Scientist: The target is a DUF4406 domain-containing protein from a marine sediment metagenome.

Target sequence: MNQEWNNEVNSTFSLVTPPSLFFPTSGPKIFLAGSINMGEAPDWQAEIIKYIKETWTNCDVTVYNPRRAEIFTPEMEEEQVAWEACMLQNSDFILMHLAAGGGLSPISLLELGLYMKNEKLYLSIEEDYSRKYVTSIHYALSGANIITESANDSVECMRLSWSRSKRNR

Starting binder: MTLRQRFFEETQPEQVALFREALAEYRRIVREEGVSLAEGRRRFLATFARLQEDVEREYGERYGALQ

This is the structural model for those sequences.
């Protein structure tokens, strides 16, 4: 292998999980919010991470994934919440994904309420998510973007938005 | 791994320490000085934004000539 690390590549993919603090000022930064259900929800984060890695090849993309198996101590829970707040602030995009099989996801719904008017939040709701209809109505009344039925579609909307922003500059 | 990724990996212990100091200060102002949770959160996030700026400046000072 003759390539130096990623010095010669025009784009990179960075996956950042707690407690790592990687917060570049360049390139798109995507925060993966949404269903975890204490690890019971399908690992949609792994699927969308693969999709982003395969499709966002013309930029240095950073993905923040807060999903982890356990919360160990109250101090670690506090650090997790603080980490999430910092990375949400640093992100260019927030993917809010409400997965079928992920339960109600009450913390995700709280976060949706906090961010739905922000243009950086993109909502995807799987068809069989238990509160899809009511959540869709609230978002349609107050949300900044359209709703999609898959995480891939929301990420594609982000990619198009990012590309337009670079062209118009 | 990019130079930026390597730089952030090398500076992680210092960054984590500063992050924890900011979180401890958040606890202090809310619990001991009676600052509201909303204002405490705002100050914490502002401190983190300054940490980000400082880390990026240090990166630029150390590696800017290589770009």
């Amino acid at each position: 292998m003759n390539q130096e690390w990623n010095n010669e590549v025009n784009s990179t993919f960075s996956l950042v999980t707690p407690p790592s603090l990687f917060f570049p000022t360049s390139g798109p930064k995507i925060f993966l919010a949404g269903s975890i259900n204490m690890g019971e929800a399908p690992d949609w984060q792994a699927e969308i991470i693969k999709y982003i890695k395969e499709t966002w090849t013309n930029c240095d993309v950073t993905v923040y994934n807060p999903r982890r198996a356990e919360i160990f101590t109250p101090e670690m829970e506090e650090e997790q919440v603080a980490w999430e707040a910092c990375m949400l602030q640093n992100s260019d995009f927030i993917l809010m994904h409400l997965a079928a099989g992920g339960g109600l996801s009450p913390i995700s719904l709280l976060e949706l309420g906090l961010y739905m008017k922000n243009e950086k939040l993109y909502l995807s709701i799987e068809e069989d998510y238990s509160r899809k209809y009511v959540t869709s109505i609230h978002y349609a009344l107050s949300g900044a973007n359209i709703i999609t039925e898959s995480a891939n579609d929301s990420v594609e909307c982000m990619r198009l938005s990012w590309s337009r922003s670079k062209r118009n500059r | 791994m990019t130079l930026r990724q390597r730089f952030f990996e090398e500076t992680q212990p210092e960054q984590v320490a500063l992050f924890r100091e900011a979180l401890a200060e958040y606890r202090r102002i809310v619990r001991e000085e009676g600052v509201s949770l909303a204002e405490g959160r705002r100050r914490f996030l502002a401190t983190f934004a300054r940490l980000q700026e400082d880390v990026e400046r240090e990166y630029g000072e150390r590696y800017g000539a290589l770009q």

All structures and binding effects here are computed predictions rather than measurements.

Is the binder's Q52→K mutant worse at binding than the starting design?

Colleague: No, it's predicted to be better, and it becomes the working design. On helix 2, lysine rests against target F23 and hydrogen-bonds to target N90, just as glutamine does. Its longer, charged side chain may suit that spot, but the contacts alone don't explain the gain.

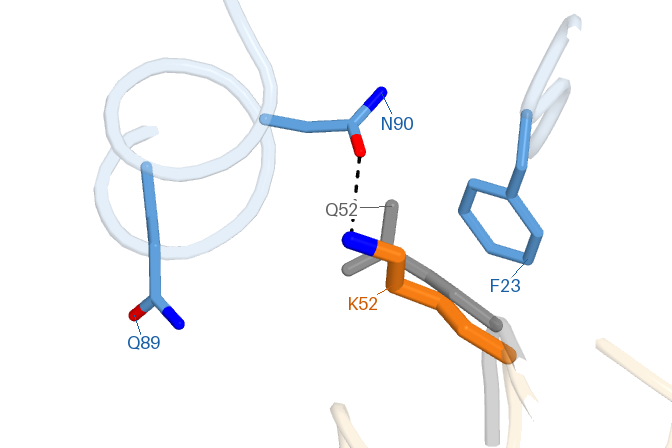
Q52→K beside target F23, Q89 and N90, with the old side chain gray, the new one orange and target residues blue. Dashes in these pictures mark polar contacts in a single prediction; a bond that most other predictions lack is treated as absent in the text.

Scientist: After L45→D, also on helix 2, how well does this binder bind?

Colleague: Less well, by the prediction, so leucine stays. Leucine lies against target C86, whereas aspartate only grazes target Q89. The binder also shifts: its Q5 loses a hydrogen bond to target S14, and its R4 leaves target P24 for target S14 and D60. Losing a nonpolar contact may loosen its seating.

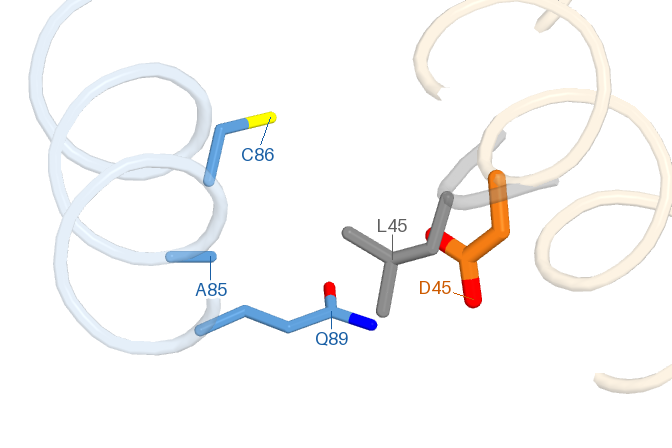
L45→D with target A85, C86 and Q89.

Scientist: Explain how E56→D changes binding.

Colleague: It leaves predicted binding about as is, and we keep glutamate. Aspartate, one carbon shorter, no longer reaches from helix 2 to target T25. Some other contacts disappear too, but binder Q5 gains a hydrogen bond to the target F13 backbone and binder V16 meets target P19, which may compensate.

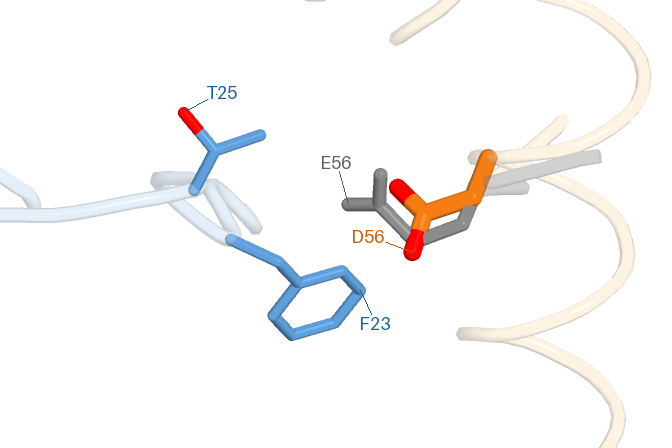
E56→D with target F23 and T25.

Scientist: Do R27→L, L45→D and Y63→F together leave binding intact?

Colleague: No, they severely impair predicted binding, and no reliable placement emerges. On helix 1, leucine cannot keep R27's salt bridge to target E78. On helix 2, the leucine touching target C86 is gone, while Y63 has no stable contact to lose. The blame can't be assigned to one mutation.

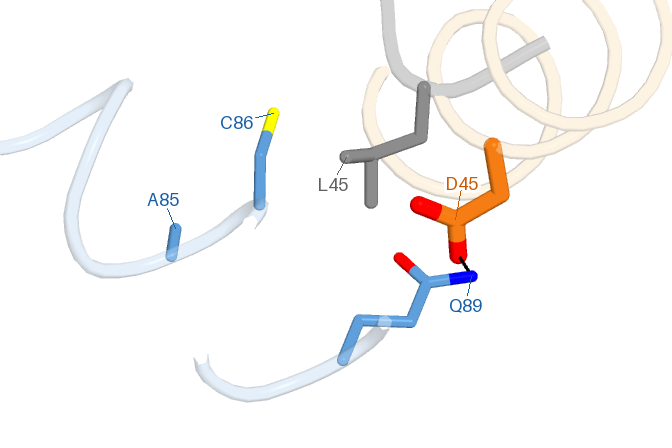
L45→D, from the triple mutant, with target A85, C86 and Q89.

Scientist: Is the mutant with R4→L, R31→W and K52→N worse than the working design?

Colleague: Yes, its computed binding is far worse. On helix 1, L4 keeps arginine's contact with target P24 but not target F22, and W31 loses a faint touch on target E78. N52 stays against target F23, hydrogen-bonding to its backbone instead of to target N90. Any of these changes could contribute.

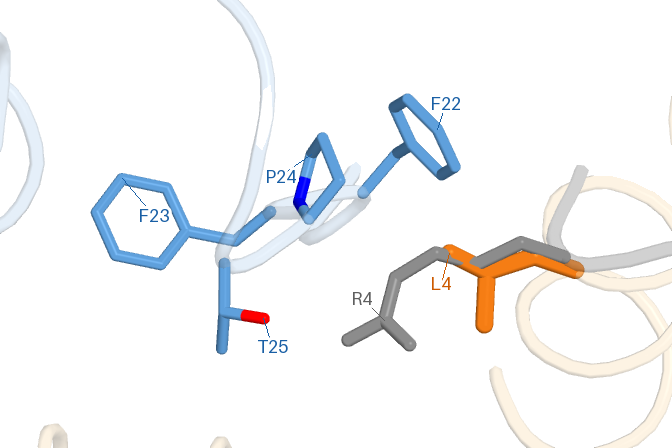
R4→L with target F22, F23, P24 and T25.

Scientist: How well does the binder do after F8→T?

Colleague: It's expected to bind less well. From helix 1, phenylalanine spreads across L21, F22 and F23 in a target loop, while threonine reaches only target F22. The smaller side chain seems to give up hydrophobic coverage with nothing in return.

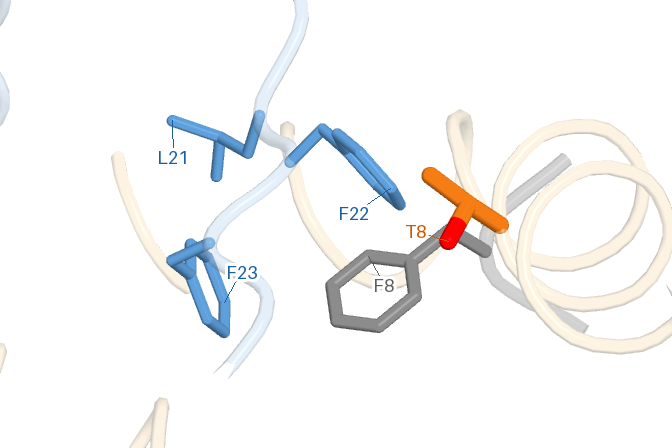
F8→T with target L21, F22 and F23.

Scientist: Briefly, what does F44→M do to binding?

Colleague: It sharply erodes predicted binding. This helix 2 ring covers A82 and C86 on a target helix, and methionine keeps only the alanine contact. The binder moves, and its Q5 loses the hydrogen bond to target S14. A rigid ring may brace the interface better than a flexible chain.

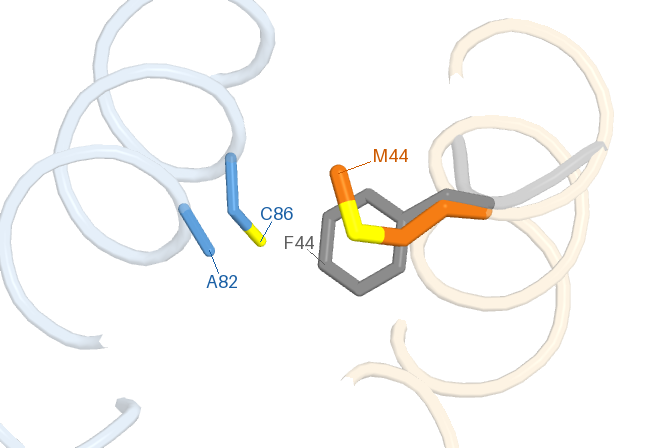
F44→M with target A82 and C86.

Scientist: Does combining F8→N, F19→W and L45→K leave binding intact?

Colleague: Yes, and it improves it in the prediction, so all three join K52 in the working design. N8 gives up the ring's broad coverage, but still touches target F22 and adds a hydrogen bond to the target L21 backbone. On helix 1, W19 retains phenylalanine's contacts with target L21, A82 and W83, and its larger ring extends to target E79 and C86. K45 leaves target C86 and just brushes target Q89. This mutant alone can't apportion the credit.

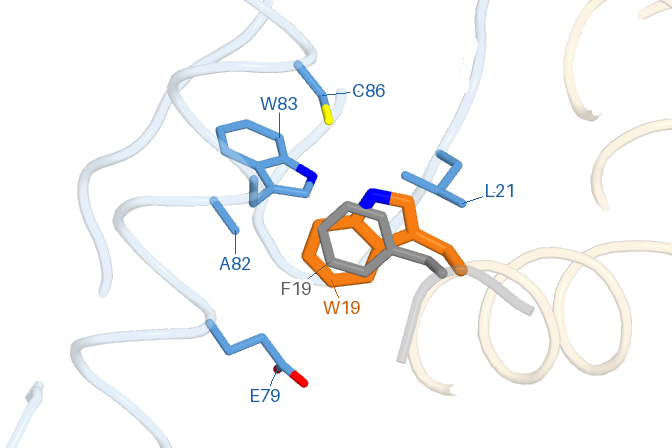
F19→W with target L21, E79, A82, W83 and C86.

Scientist: Is the G64→D mutant worse at binding than that new working design?

Colleague: Yes, it's predicted to be much worse, with no dependable bound arrangement. G64, near the end of helix 2, has no lasting target contact, so the contacts don't explain this. Added bulk or charge might disturb the binder itself.

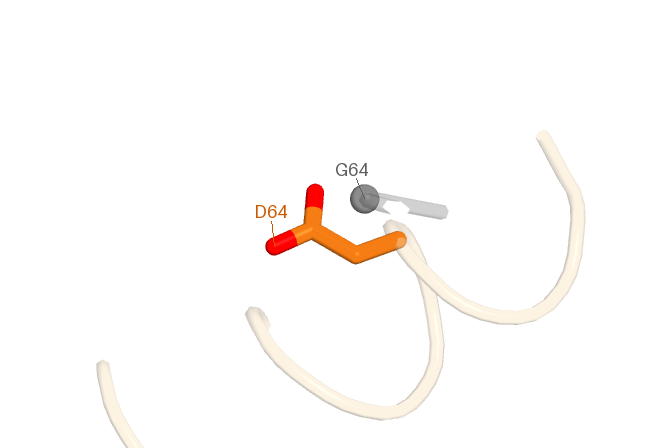
G64→D overlaid on the earlier design's pose, with no target residue close enough to draw.

Scientist: After N8→F, which restores the original residue, how well does it bind?

Colleague: Far less well, according to the prediction. The ring touches target F22 and F23, but cannot make asparagine's hydrogen bond to the target L21 backbone. That suggests the bond is worth more than extra nonpolar contact in this design.

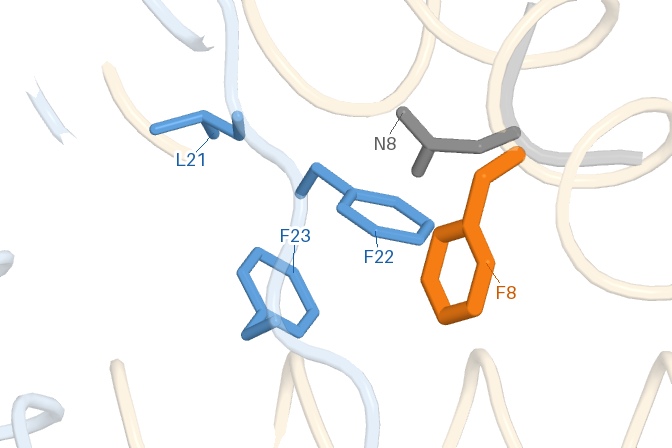
N8→F with target L21, F22 and F23.

Scientist: How does E56→Q change binding?

Colleague: It greatly weakens modelled binding, leaving the binder's position uncertain. Glutamate lies against target T25, and glutamine is similar in size but neutral. Since aspartate is tolerated in an earlier design, the negative charge may matter more than that contact.

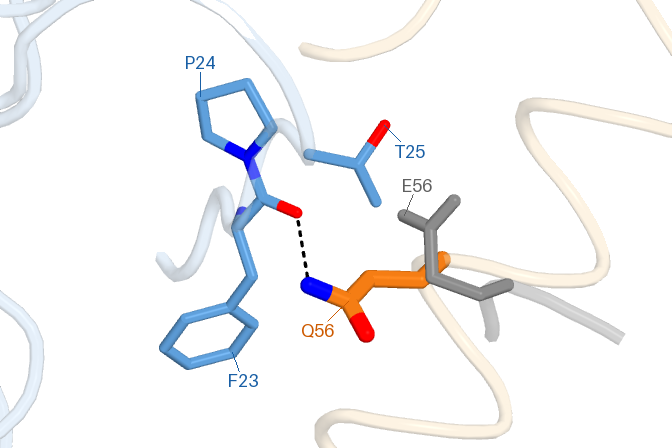
E56→Q with target F23, P24 and T25.

Scientist: Does F48→K leave binding intact?

Colleague: No, predicted binding suffers badly, and no convincing complex forms. From helix 2, F48 spans target F23, C86 and M87, where the target's loop and helix meet. Lysine would put a charge into that hydrophobic patch, probably at a high cost in shedding water.

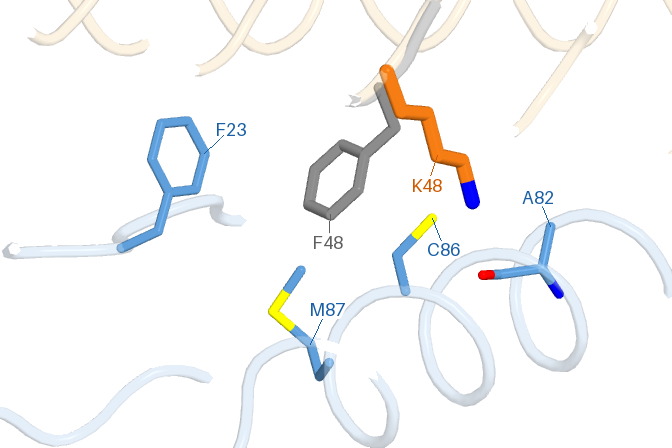
F48→K overlaid on the earlier design's pose, with target F23, A82, C86 and M87.

Scientist: Is a mutant carrying R4→F, Q12→R and W19→F worse than the working design?

Colleague: Yes, far worse by computation, and it can't be placed with confidence. All three sit on helix 1. In the working design, R4 touches target F22, Q12 hydrogen-bonds to the target L21 backbone, and W19 bridges the target's loop and helix. Disrupting that bond or shrinking the ring could hurt, but the effects aren't separated.

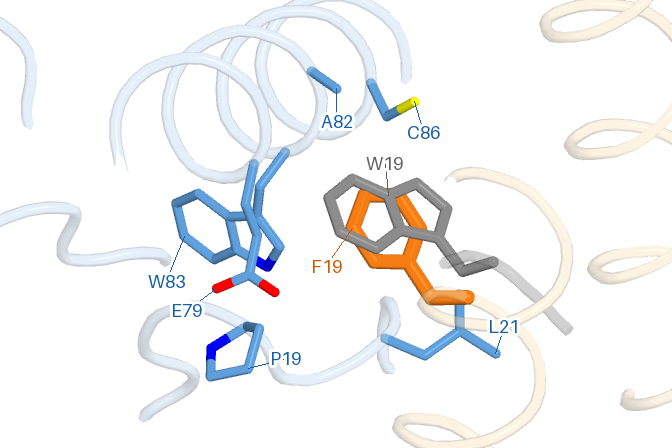
W19→F with target P19, L21, E79, A82, W83 and C86.

Scientist: With W19→Y, A22→V and K52→R, how well does it bind?

Colleague: It's expected to bind much less well, with no trustworthy structure to inspect. Tyrosine offers a smaller ring and a hydroxyl to the largely nonpolar patch around target L21 and W83. Arginine may fit differently from lysine at target F23 and N90. A22, on helix 1, has no consistent target contact. The cause remains unresolved.

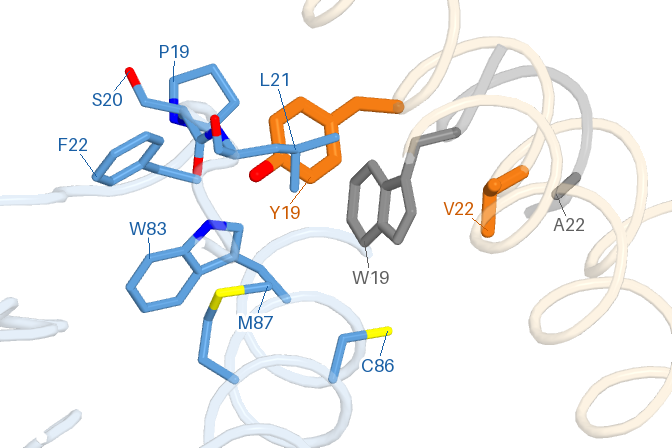
W19→Y and A22→V overlaid on the earlier design's pose, with target P19, S20, L21, F22, W83, C86 and M87.

Scientist: Tell me briefly how L23→V affects binding.

Colleague: It erodes predicted binding severely. Leucine on helix 1 reaches target E79 and A82, while valine reaches only the alanine. Valine is shorter and branches next to the backbone, which also suits helices less, so both reach and helix stability may suffer.

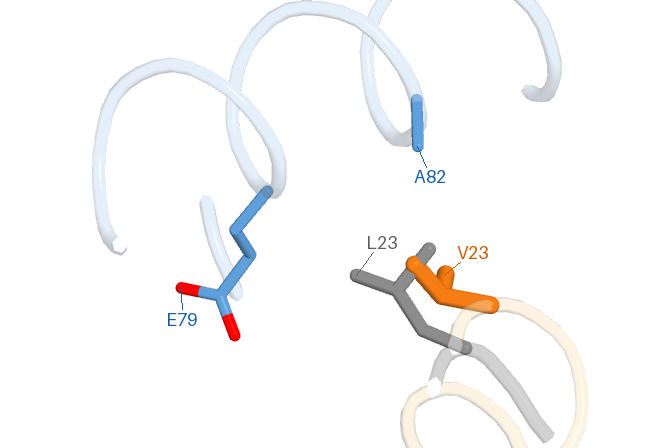
L23→V with target E79 and A82.

Scientist: Is binding intact after Q5→L?

Colleague: No, it's heavily impaired in the prediction, which finds no clear docking position. Near the start of helix 1, glutamine hydrogen-bonds to target S14 and the target F13 backbone. Leucine's side chain can do neither, so it probably releases this hold on the target's strand.

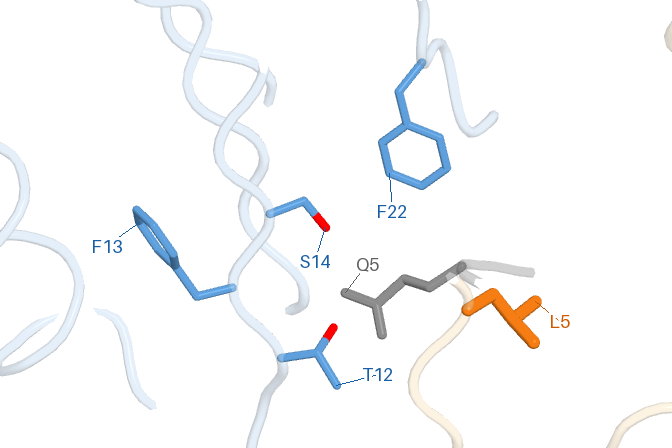
Q5→L overlaid on the earlier design's pose, with target T12, F13, S14 and F22.

Scientist: Is the R4→W, F48→I and K52→W mutant worse at binding?

Colleague: Yes, it's predicted to be far worse, and its placement is unreliable. Isoleucine removes the ring facing target F23, C86 and M87. Bulky tryptophans replace flexible, charged residues at target F22 and at target F23 and N90. Hydrophobicity seems no substitute for fit, though no single mutation is isolated.

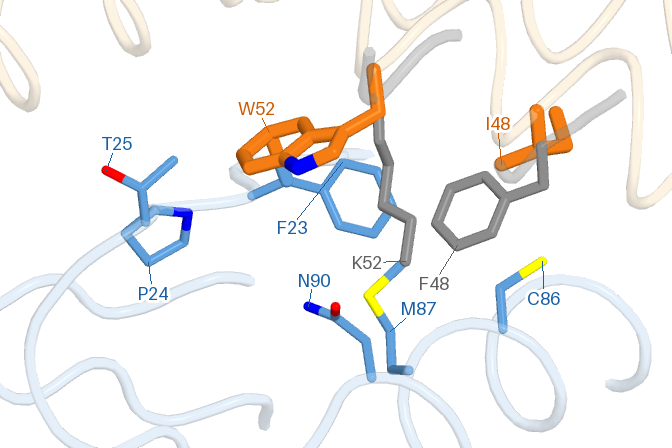
K52→W and F48→I with target F23, P24, T25, C86, M87 and N90.

Scientist: After K45→D, how well does this binder bind?

Colleague: Better than before, by the prediction, so D45 enters the working design. Both residues only skim target Q89, so the contacts offer no explanation, though longer-range electrostatics might. The earlier L45→D mutant replaces a leucine touching target C86, in a design with F19. Here aspartate replaces lysine, and binder W19 already reaches that cysteine, which may account for the difference.

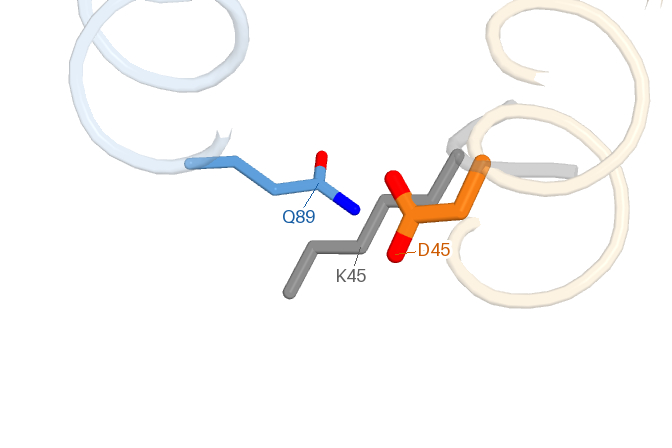
K45→D with target Q89.

Scientist: With D45 in place, how does N8→F change binding?

Colleague: It again erodes predicted binding sharply, so asparagine stays. Phenylalanine keeps target F22 and adds target F23, but forfeits the hydrogen bond to the target L21 backbone. The preference for asparagine holds with either charge at binder position 45.

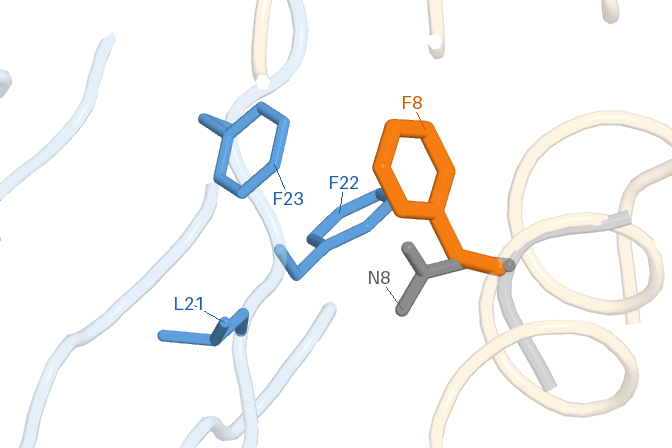
N8→F in the D45 design, with target L21, F22 and F23.

Scientist: Which design is best overall?

Colleague: The one carrying F8→N, F19→W, L45→D and Q52→K relative to the start. It's predicted to bind far better than the starting binder, and its interface is modelled with confidence.

Final binder: MTLRQRFNEETQPEQVALWREALAEYRRIVREEGVSLAEGRRRFDATFARLKEDVEREYGERYGALQ

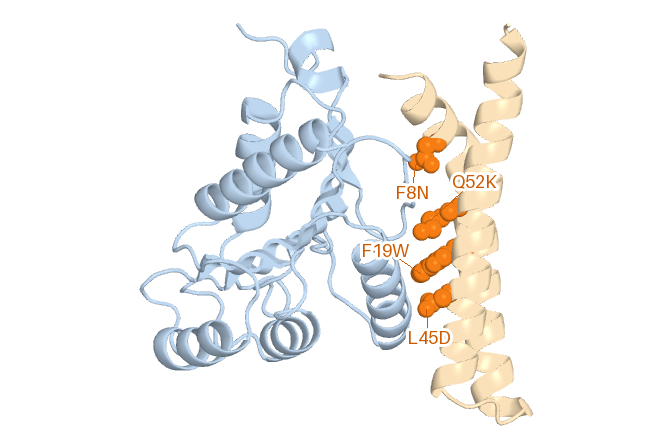
The whole final complex, with the target pale blue, the binder pale orange and side chains that differ from the start as orange spheres.

Scientist: So what does this target want from a binder?

Colleague: The predictions favor a closely fitted hydrophobic center. Binder W19 and F48 bridge the target's L21–F23 loop and its helix around A82–M87, supported by an aromatic ring at binder position 44 and leucine's reach at 23. Tryptophan's own contribution is less certain, since position 19 only changes alongside others.

Around that center, they favor well-placed polar side chains: binder Q5 hydrogen-bonding to the target strand at F13 and S14, binder N8 and Q12 to the target L21 backbone, and binder K52 to target N90. Binder R20 and R27 form salt bridges with target E79 and E78, though neither is tested alone. An acidic residue is favored at binder position 56, and aspartate over lysine at 45.

They argue against replacing the central rings with flexible or charged chains, shortening binder L23, or trading the amides at binder positions 5 and 8 for hydrophobic groups in this design. They also disfavor aspartate at binder position 64, so a residue with no target contact isn't necessarily free to change.